The starting design is a 113-residue nanobody that sits against several strands and loops of a cupredoxin domain-containing protein from Planktotalea arctica, using all three CDR loops and part of its framework. Every structure and outcome described here is a computed prediction, untested by experiment.

Target sequence: MFKPVIFSLAAFAASLATSASAAEHEILFVEGGFFPAVTYLAAGDVVTFTNLTDSTVEAEAGDESWQTGQLNVNATYTLTVTAATGLAFAYATDPEKSGALSFDPAPINN

Starting nanobody: DVQLQASGGGSVQAGGSLRLSCVASQNLGDSYPMGWYRQVPGSQRERVALIYRRYILYAGSVEGRFTISRDNAKNSIYLQMNNLKPEDSAVYYCRAWGDGDYWGQGTQVTVSS

Backbone model:
């Protein structure tokens, strides 16, 4: 029971489970593509893209449901994920440099 | 499973310096981005610095004053904080992420004027 949850709260029992640290994801533009290549998340989560390359970049969803726009070096773009958010994406200028969002549970990594 | 242990916080006067350390329980190499985040009570956690291979990024508010570094032989990252200001007071957390998402326990930094 940590608190977790505990308001009462008609509004939201789940608000503690969606704390900023647990529900925020980061994706990096790097030489060669995206890191991580696959980000496991849920609708309602937030993804921040950061351009660590040495040139302007842009990511686009394959179904054209979202795009970052052009991001200068070190710039960021924040995407709020919904059930309609396109999951596959790539560099606008190089579709071979691709990444994915996934609503599947993350693999166990031990 | 990866555990991160942050240390090096403390109290200093404005203009002073502190050095934070974060040690990982396993060798992560340079495959995981790592970083420092800070949080003041009642606010959202803020990314302060990030290091991934040769890539380094700072929040604008700390650029020129803070330096992140990594020593892969010691499974550690560091944050050298110079010319500290009262607005730098916060709990500082280290993070490593990739195929997992790991956070250290916070270490308190308090800068008095």
């Amino acid at each position: 029971m940590f608190k977790p949850v505990i308001f009462s709260l008609a509004a939201f029992a789940a608000s503690l489970a969606t704390s900023a640290s647990a529900a925020e994801h980061e994706i990096l533009f790097v030489e060669g593509g995206f890191f991580p290549a696959v980000t496991y998340l849920a609708a309602g989560d937030v993804v921040t893209f950061t351009n660590l390359t040495d040139s302007t970049v842009e990511a686009e969803a394959g179904d054209e449901s979202w795009q970052t726009g052009q991001l200068n070096v070190n710039a960021t773009y924040t995407l709020t994920v919904t059930a309609a958010t396109g999951l596959a994406f790539a560099y606008a200028t190089d579709p071979e440099k691709s990444g994915a969002l996934s609503f599947d549970p993350a693999p166990i990594n031990n | 499973d990866v555990q991160l242990q942050a240390s090096g916080g403390g109290s200093v006067q404005a203009g002073g310096s502190l050095r934070l350390s974060c040690v990982a329980s396993q060798n992560l190499g340079d495959s995981y981005p790592m970083g420092w985040y800070r949080q003041v009570p009642g606010s959202q956690r803020e990314r302060v610095a990030l290091i991934y291979r040769r890539y380094i990024l700072y929040a604008g508010s700390v650029e020129g004053r803070f330096t992140i570094s990594r020593d892969n032989a010691k499974n550690s990252i560091y944050l050298q904080m110079n010319n500290l200001k009262p607005e730098d007071s916060a709990v500082y957390y280290c993070r490593a992420w990739g195929d997992g998402d790991y956070w250290g326990q916070g270490t308190q930094v308090t800068v008095s004027s």

Numbering is sequential along each chain, with no antibody scheme, and residues belong to the nanobody unless marked as the target's.

In the starting model, Pro33, Tyr52, Tyr55, Leu57 and Trp97 cover a hydrophobic patch made of target Leu28, Val30, Phe35 and Leu52. Beside it, target Glu26 forms salt bridges with Arg47 and Arg95 and a hydrogen bond with Tyr37. Each mutant is built on, and compared with, the best design so far, called the parent sequence.

Two mutations are made together: Y55W in CDR2 and G100R in CDR3. The predicted outcome for binding is a decline. Tyr55 rests on target Val30 and Leu52 and hydrogen-bonds to the backbone of target Glu31, while Gly100 grazes target Asn109. Both replacements add bulk, but the mutant cannot be placed reliably, so the cause stays open. The parent sequence is kept.

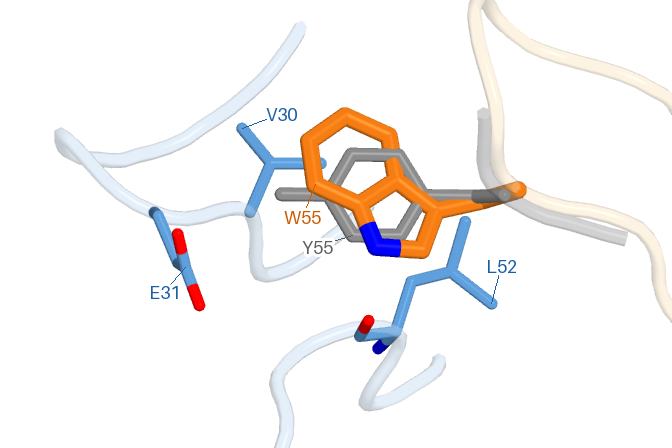
Y55W beside target Val30, Glu31 and Leu52, with the old side chain gray, the new one orange and the target's residues blue. Only one of the repeated predictions is pictured each time, with dashes for its possible hydrogen bonds; the text follows the consensus of the predictions, so the two can differ.

Calculations indicate that L57R, in CDR2, strongly disfavors complex formation. Leu57 lies against target Leu52 and Asn74, and no dependable pose emerges with arginine. A long, charged side chain may be a poor neighbor for the target's leucine.

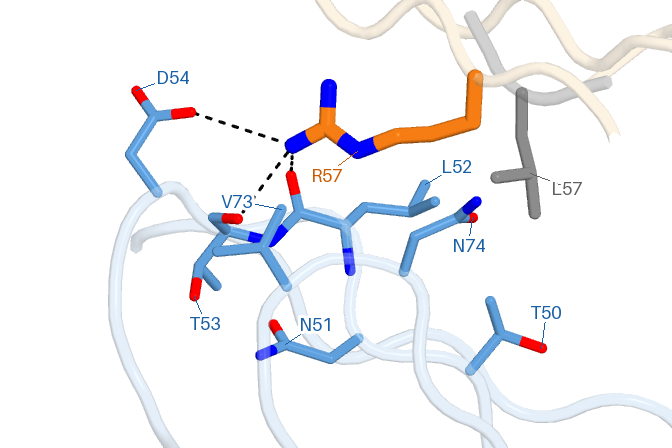
L57R near target Thr50, Leu52, Asp54 and Asn74.

The mutant Y55K with G100Y is predicted to be affinity-enhancing. Lys55 gives up the tyrosine's contacts with target Val30 and Glu31, stays on target Leu52, and adds a salt bridge to target Asp54 and a hydrogen bond to target Asn74. Tyr100 lays a ring against target Tyr40 and Pro107, where glycine has no side chain to offer. The pose also shifts, bringing Tyr32 onto target Phe35 and Leu50 onto target Leu28. Neither mutation can be credited alone, and both enter the parent sequence.

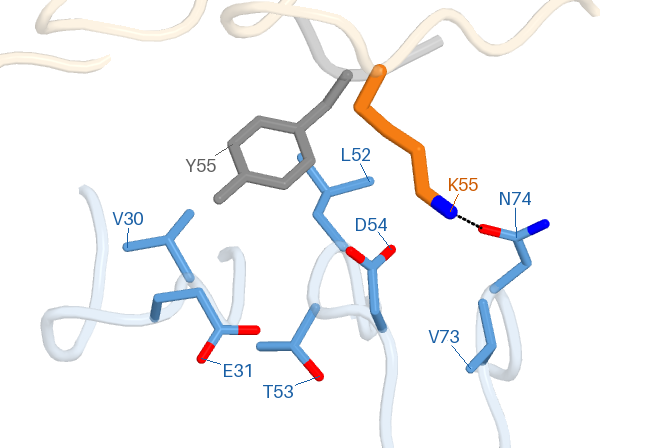
Y55K among target Val30, Leu52, Asp54 and Asn74.

S31N, in CDR1, behaves in the model as a compromised binder. Serine and asparagine both merely brush target Phe35, so the local contacts explain little. The cost may be indirect, since Tyr52 leaves target Phe35, Trp97 leaves target Pro36, and Asp99 loses a backbone hydrogen bond with target Val38.

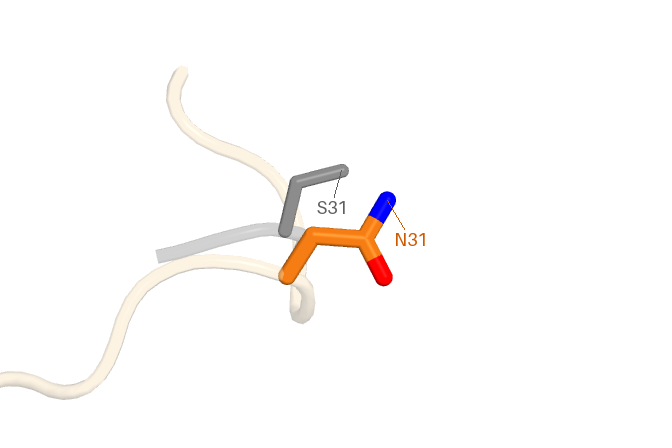
S31N, with no target residue close enough to be drawn.

S31N is next combined with G98L in CDR3. The computed outcome for binding is essentially no change. Asn31 remains peripheral, while Leu98 makes a backbone hydrogen bond with target Ala37, which Gly98 only skims. Tyr52 again leaves target Phe35. The leucine may offset the cost of Asn31, but the pair is not carried forward.

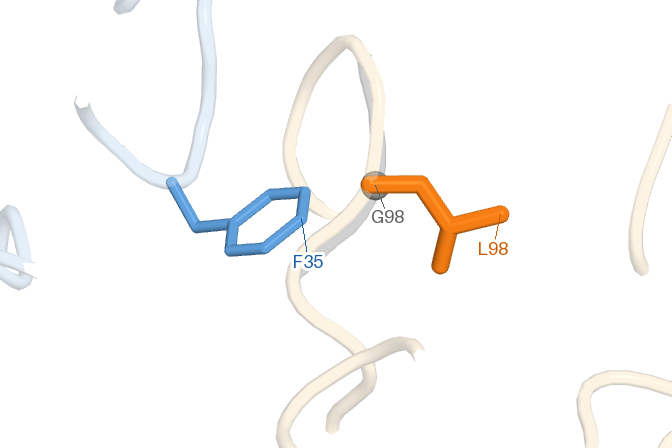
G98L, made together with S31N, beside target Phe35.

On its own, G98L is calculated to be about neutral toward complex formation. The backbone bond to target Ala37 appears again in place of glycine's light contacts. An added hydrogen bond in a model need not mean a better design, and Gly98 stays.

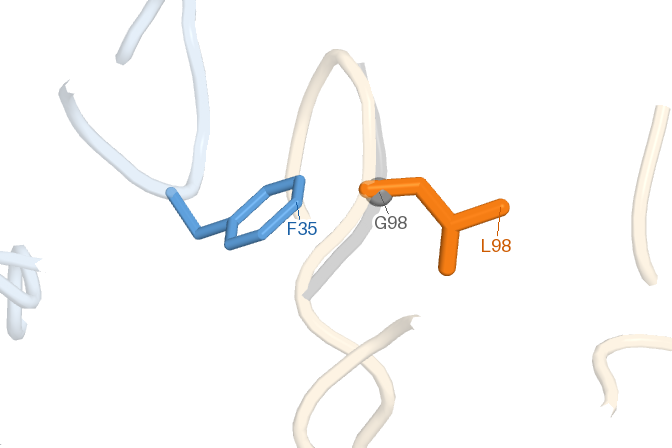
G98L as a single mutation beside target Phe35.

D101E, in CDR3, is predicted to be strongly affinity-enhancing. Asp101 hardly reaches target Pro36, whereas Glu101 lies against target His25 and hydrogen-bonds to it. The charge is unchanged, so the extra methylene probably supplies the reach that the carboxylate needs. Although Arg95 loses a hydrogen bond to the backbone of target Glu26, D101E joins the parent sequence.

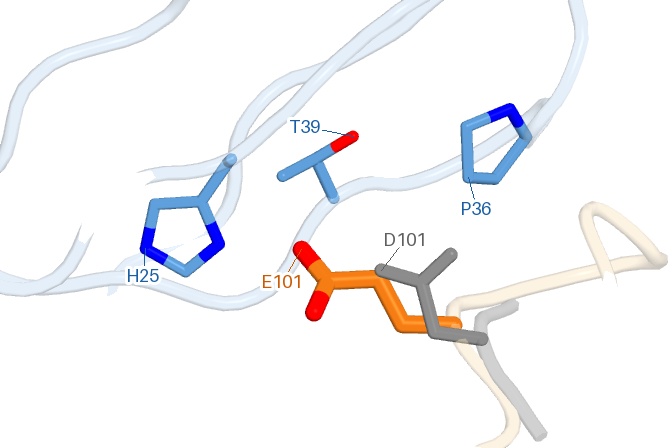
D101E with target His25, Pro36 and Thr39.

The mutant pairing Y52F in CDR2 with Y102W in CDR3 is modelled as a severely compromised binder. Phe52 keeps the tyrosine's contacts with target Val30, Phe35 and Leu52, and position 102 stays at the fringe of target Asn109. Other contacts rearrange, with Arg47 losing its packing against target Glu26 and Leu50 leaving target Leu28. The mutated sites do not explain so large a drop, and neither can be singled out.

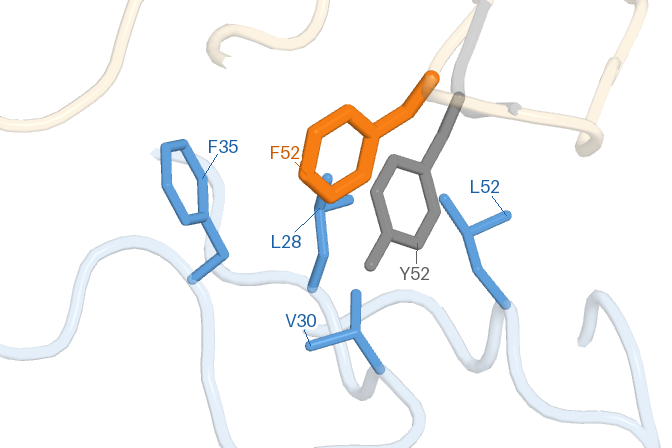
Y52F among target Leu28, Val30, Phe35 and Leu52.

The mutation R95K is made at the base of CDR3. The predicted outcome for binding is an improvement. By now Arg95 has only glancing contact with target Glu26 and Pro36, and Lys95 likewise just grazes target Glu26. Lysine keeps the positive charge in a smaller group, but no new contact accounts for the gain. The parent sequence takes on R95K.

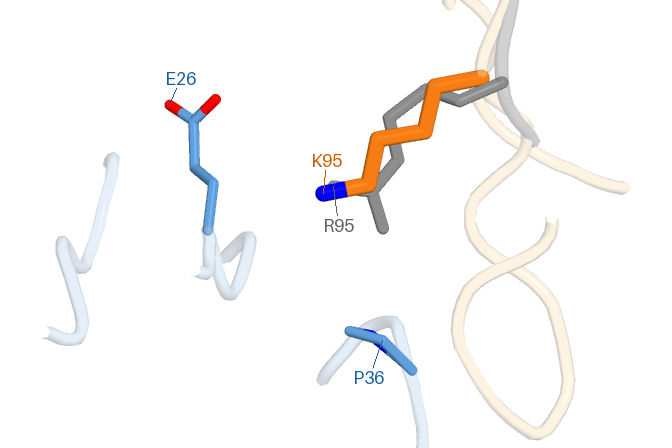
R95K near target Glu26 and Pro36.

Calculations indicate that Y100Q with Y102H, both in CDR3, disfavors complex formation. Gln100 still meets target Tyr40 but trades ring packing against target Pro107 for a hydrogen bond to its backbone. Neither residue at 102 holds a steady contact. Loss of the ring at 100 is a plausible cause, though the pair does not isolate it.

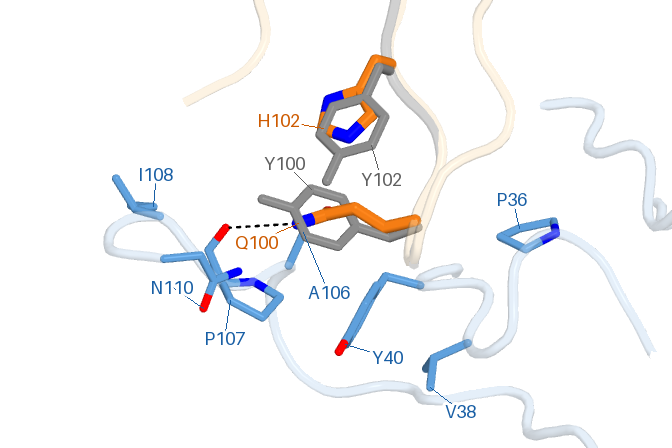
Y100Q and Y102H near target Val38, Tyr40 and Pro107.

The reversion Y100G is predicted to be affinity-lowering. Glycine loses the packing against target Tyr40 and Pro107 and only brushes target Pro36 and Val38. Neighboring Asp99 also loses its backbone bonds with target Ala37 and Val38. This single mutation supports a role for Tyr100 itself, perhaps both in covering the target and in steadying the loop.

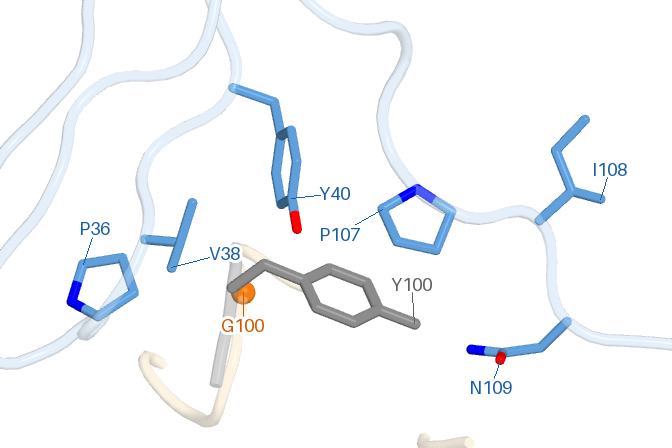
Y100G near target Pro36, Val38, Tyr40 and Pro107.

W97M, in CDR3, behaves in the model as a much poorer binder. Trp97 spans target Glu26, Leu28, Phe35 and Pro36 and hydrogen-bonds to the backbone of target Glu26. Methionine reaches the same residues but lacks that bond. A flexible chain seems a poor substitute for a broad, rigid ring with its own hydrogen-bond donor.

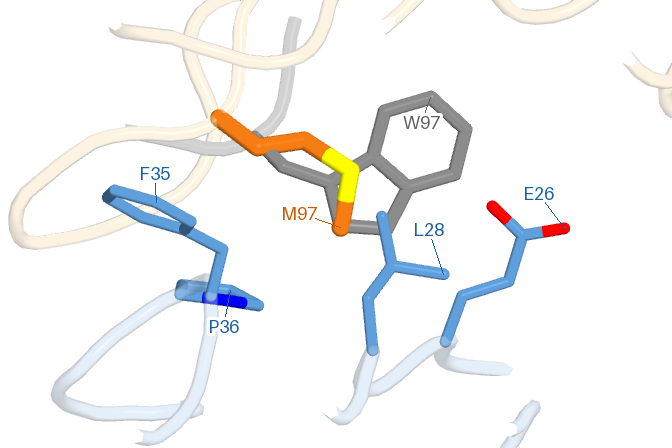
W97M among target Glu26, Leu28, Phe35 and Pro36.

The mutation L57G is made in CDR2. The computed outcome for binding is a steep decline. Leu57 leans on target Leu52, whereas glycine makes no lasting contact, and Lys55 loses its bond to target Asn74. Together with L57R, this suggests that the position needs a nonpolar side chain of moderate size.

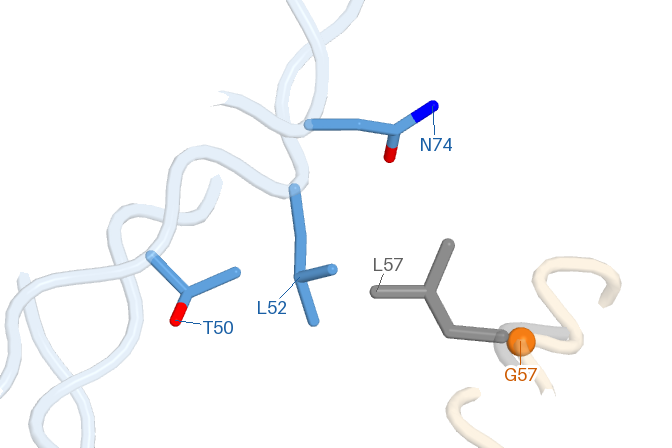
L57G beside target Thr50, Leu52 and Asn74.

G98N, in CDR3, is calculated to strongly disfavor complex formation. In the current parent sequence, Gly98 makes its own backbone hydrogen bond with target Ala37. Asn98 loses it and only skims target Phe35 and Pro36. Since leucine is tolerated in an earlier parent sequence, size alone is an unlikely explanation; asparagine may favor a loop shape that pairs poorly with the target backbone.

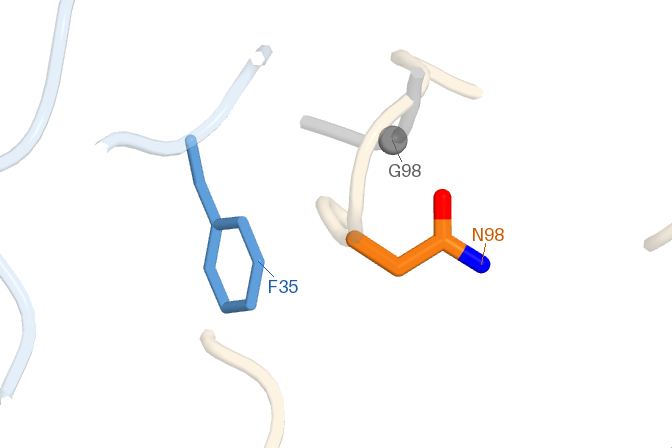
G98N beside target Phe35.

Y52N, in CDR2, is expected to be affinity-lowering. Tyr52 covers target Val30 and Phe35, while the shorter, polar asparagine scarcely reaches target Val30 and Leu52. Part of the hydrophobic patch is probably left uncovered.

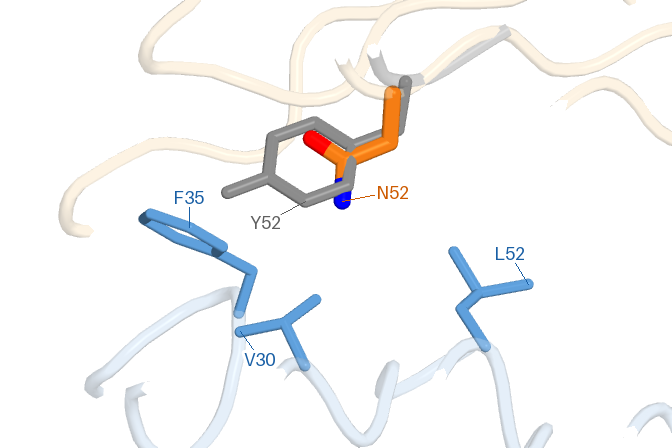
Y52N with target Val30, Phe35 and Leu52.

The mutant combining P33F in CDR1 with L50I in CDR2 is modelled as a severely compromised binder. Pro33 sits on target Leu28 and Phe35, and Leu50 on target Leu28 and Leu52. Both replacements are hydrophobic, so altered shape may be the trouble, but there is no trustworthy pose to inspect and the two effects cannot be separated.

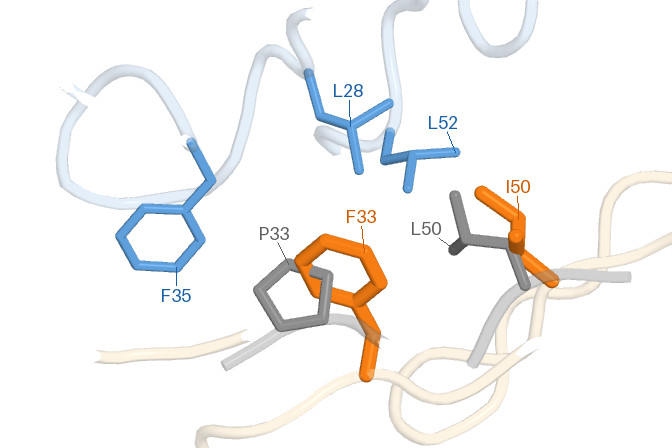
P33F and L50I near target Leu28, Phe35 and Leu52.

The mutation K55Q is made in CDR2. The predicted outcome for binding is a large decline. Glutamine stays against target Leu52 but loses lysine's hydrogen bond to target Asn74, and Trp97 loses its bond to the backbone of target Glu26. Lysine's reach may matter, as may its charge near target Asp54, although that salt bridge comes and goes between models.

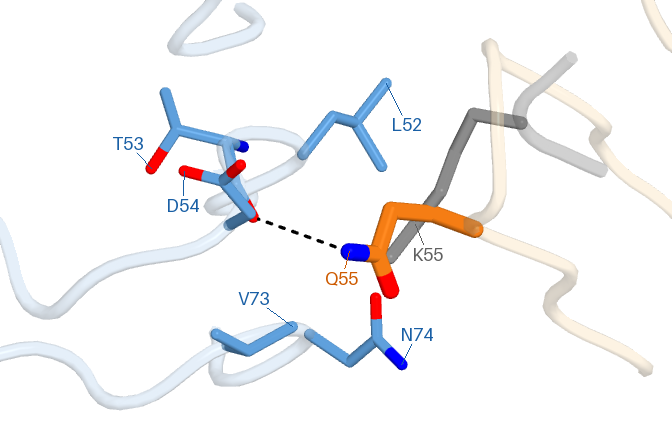
K55Q among target Leu52, Asp54 and Asn74.

Calculations indicate that L50R, in CDR2, strongly disfavors complex formation. Arginine keeps leucine's contacts with target Leu28 and Leu52 and even adds a salt bridge to target Glu26. However, Tyr52, Lys55 and Leu57 lose contacts with target Phe35, Asn74 and Leu52, respectively. Placing a charge on the hydrophobic patch probably costs more than the salt bridge returns.

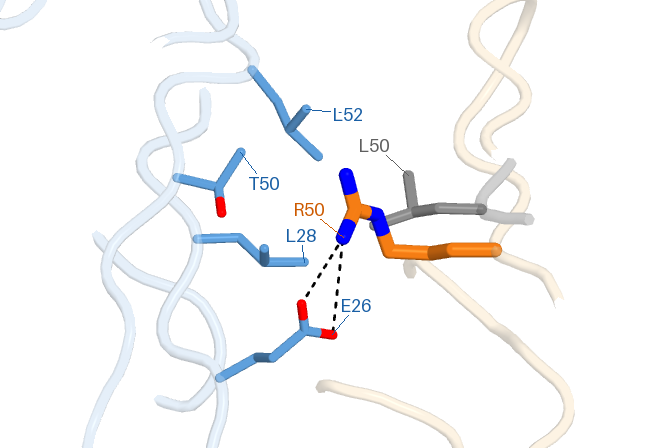
L50R among target Glu26, Leu28, Thr50 and Leu52.

The mutant with Y32G in CDR1 and W97L in CDR3 is predicted to be sharply affinity-lowering. Gly32 retains little of the tyrosine's contact with target Phe35. Leu97 still meets target Leu28, Phe35 and Pro36 but loses both the packing and the hydrogen bond at target Glu26. The result agrees with W97M, though either missing ring could contribute, and the parent sequence stands.

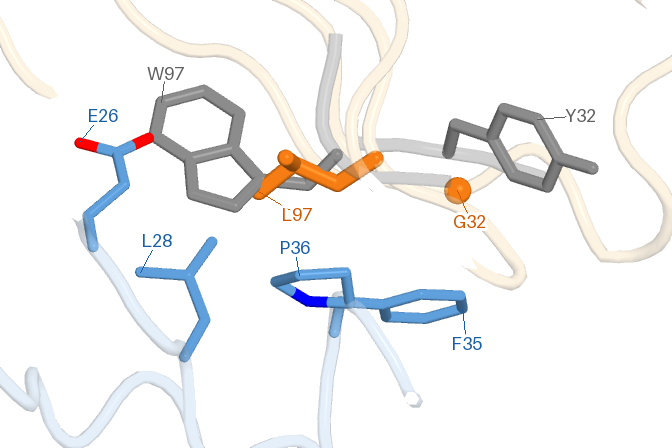
W97L and Y32G near target Glu26, Leu28, Phe35 and Pro36.

The best design overall carries Y55K, R95K, G100Y and D101E. It is predicted to bind far better than the starting design, and its interface is modelled with confidence.

Final nanobody: DVQLQASGGGSVQAGGSLRLSCVASQNLGDSYPMGWYRQVPGSQRERVALIYRRKILYAGSVEGRFTISRDNAKNSIYLQMNNLKPEDSAVYYCKAWGDYEYWGQGTQVTVSS

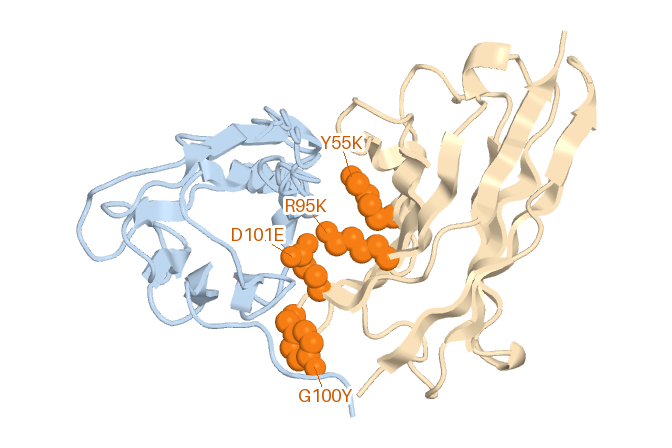
The whole final complex, with the target pale blue, the nanobody pale orange and the side chains that differ from the start as orange spheres.

Against this target, the predictions favor a closely fitted nonpolar cover for target Leu28, Val30, Phe35 and Leu52, supplied by Tyr32, Pro33, Leu50, Tyr52, Leu57 and Trp97. Single mutations give the clearest support for tryptophan at 97, leucines at 50 and 57, and tyrosine at 52.

Around that core, they favor side chains long enough to reach a partner: lysine at 55 for target Asn74, glutamate at 101 for target His25, and tyrosine at 100 for target Tyr40 and Pro107. Lysine is preferred to arginine at 95, for reasons the contacts do not reveal. The favored model also keeps framework Tyr37 and Arg47 on target Glu26, Gln44 on target Glu24, and the backbone of Gly98 and Asp99 paired with target Ala37 and Val38.

The predictions argue against arginine at 50 or 57, smaller side chains at 52, 57 or 97, glutamine at 55 and asparagine at 98. They also favor judging the interface as a whole, since a new hydrogen bond or salt bridge may bring no gain, especially when neighboring contacts are lost.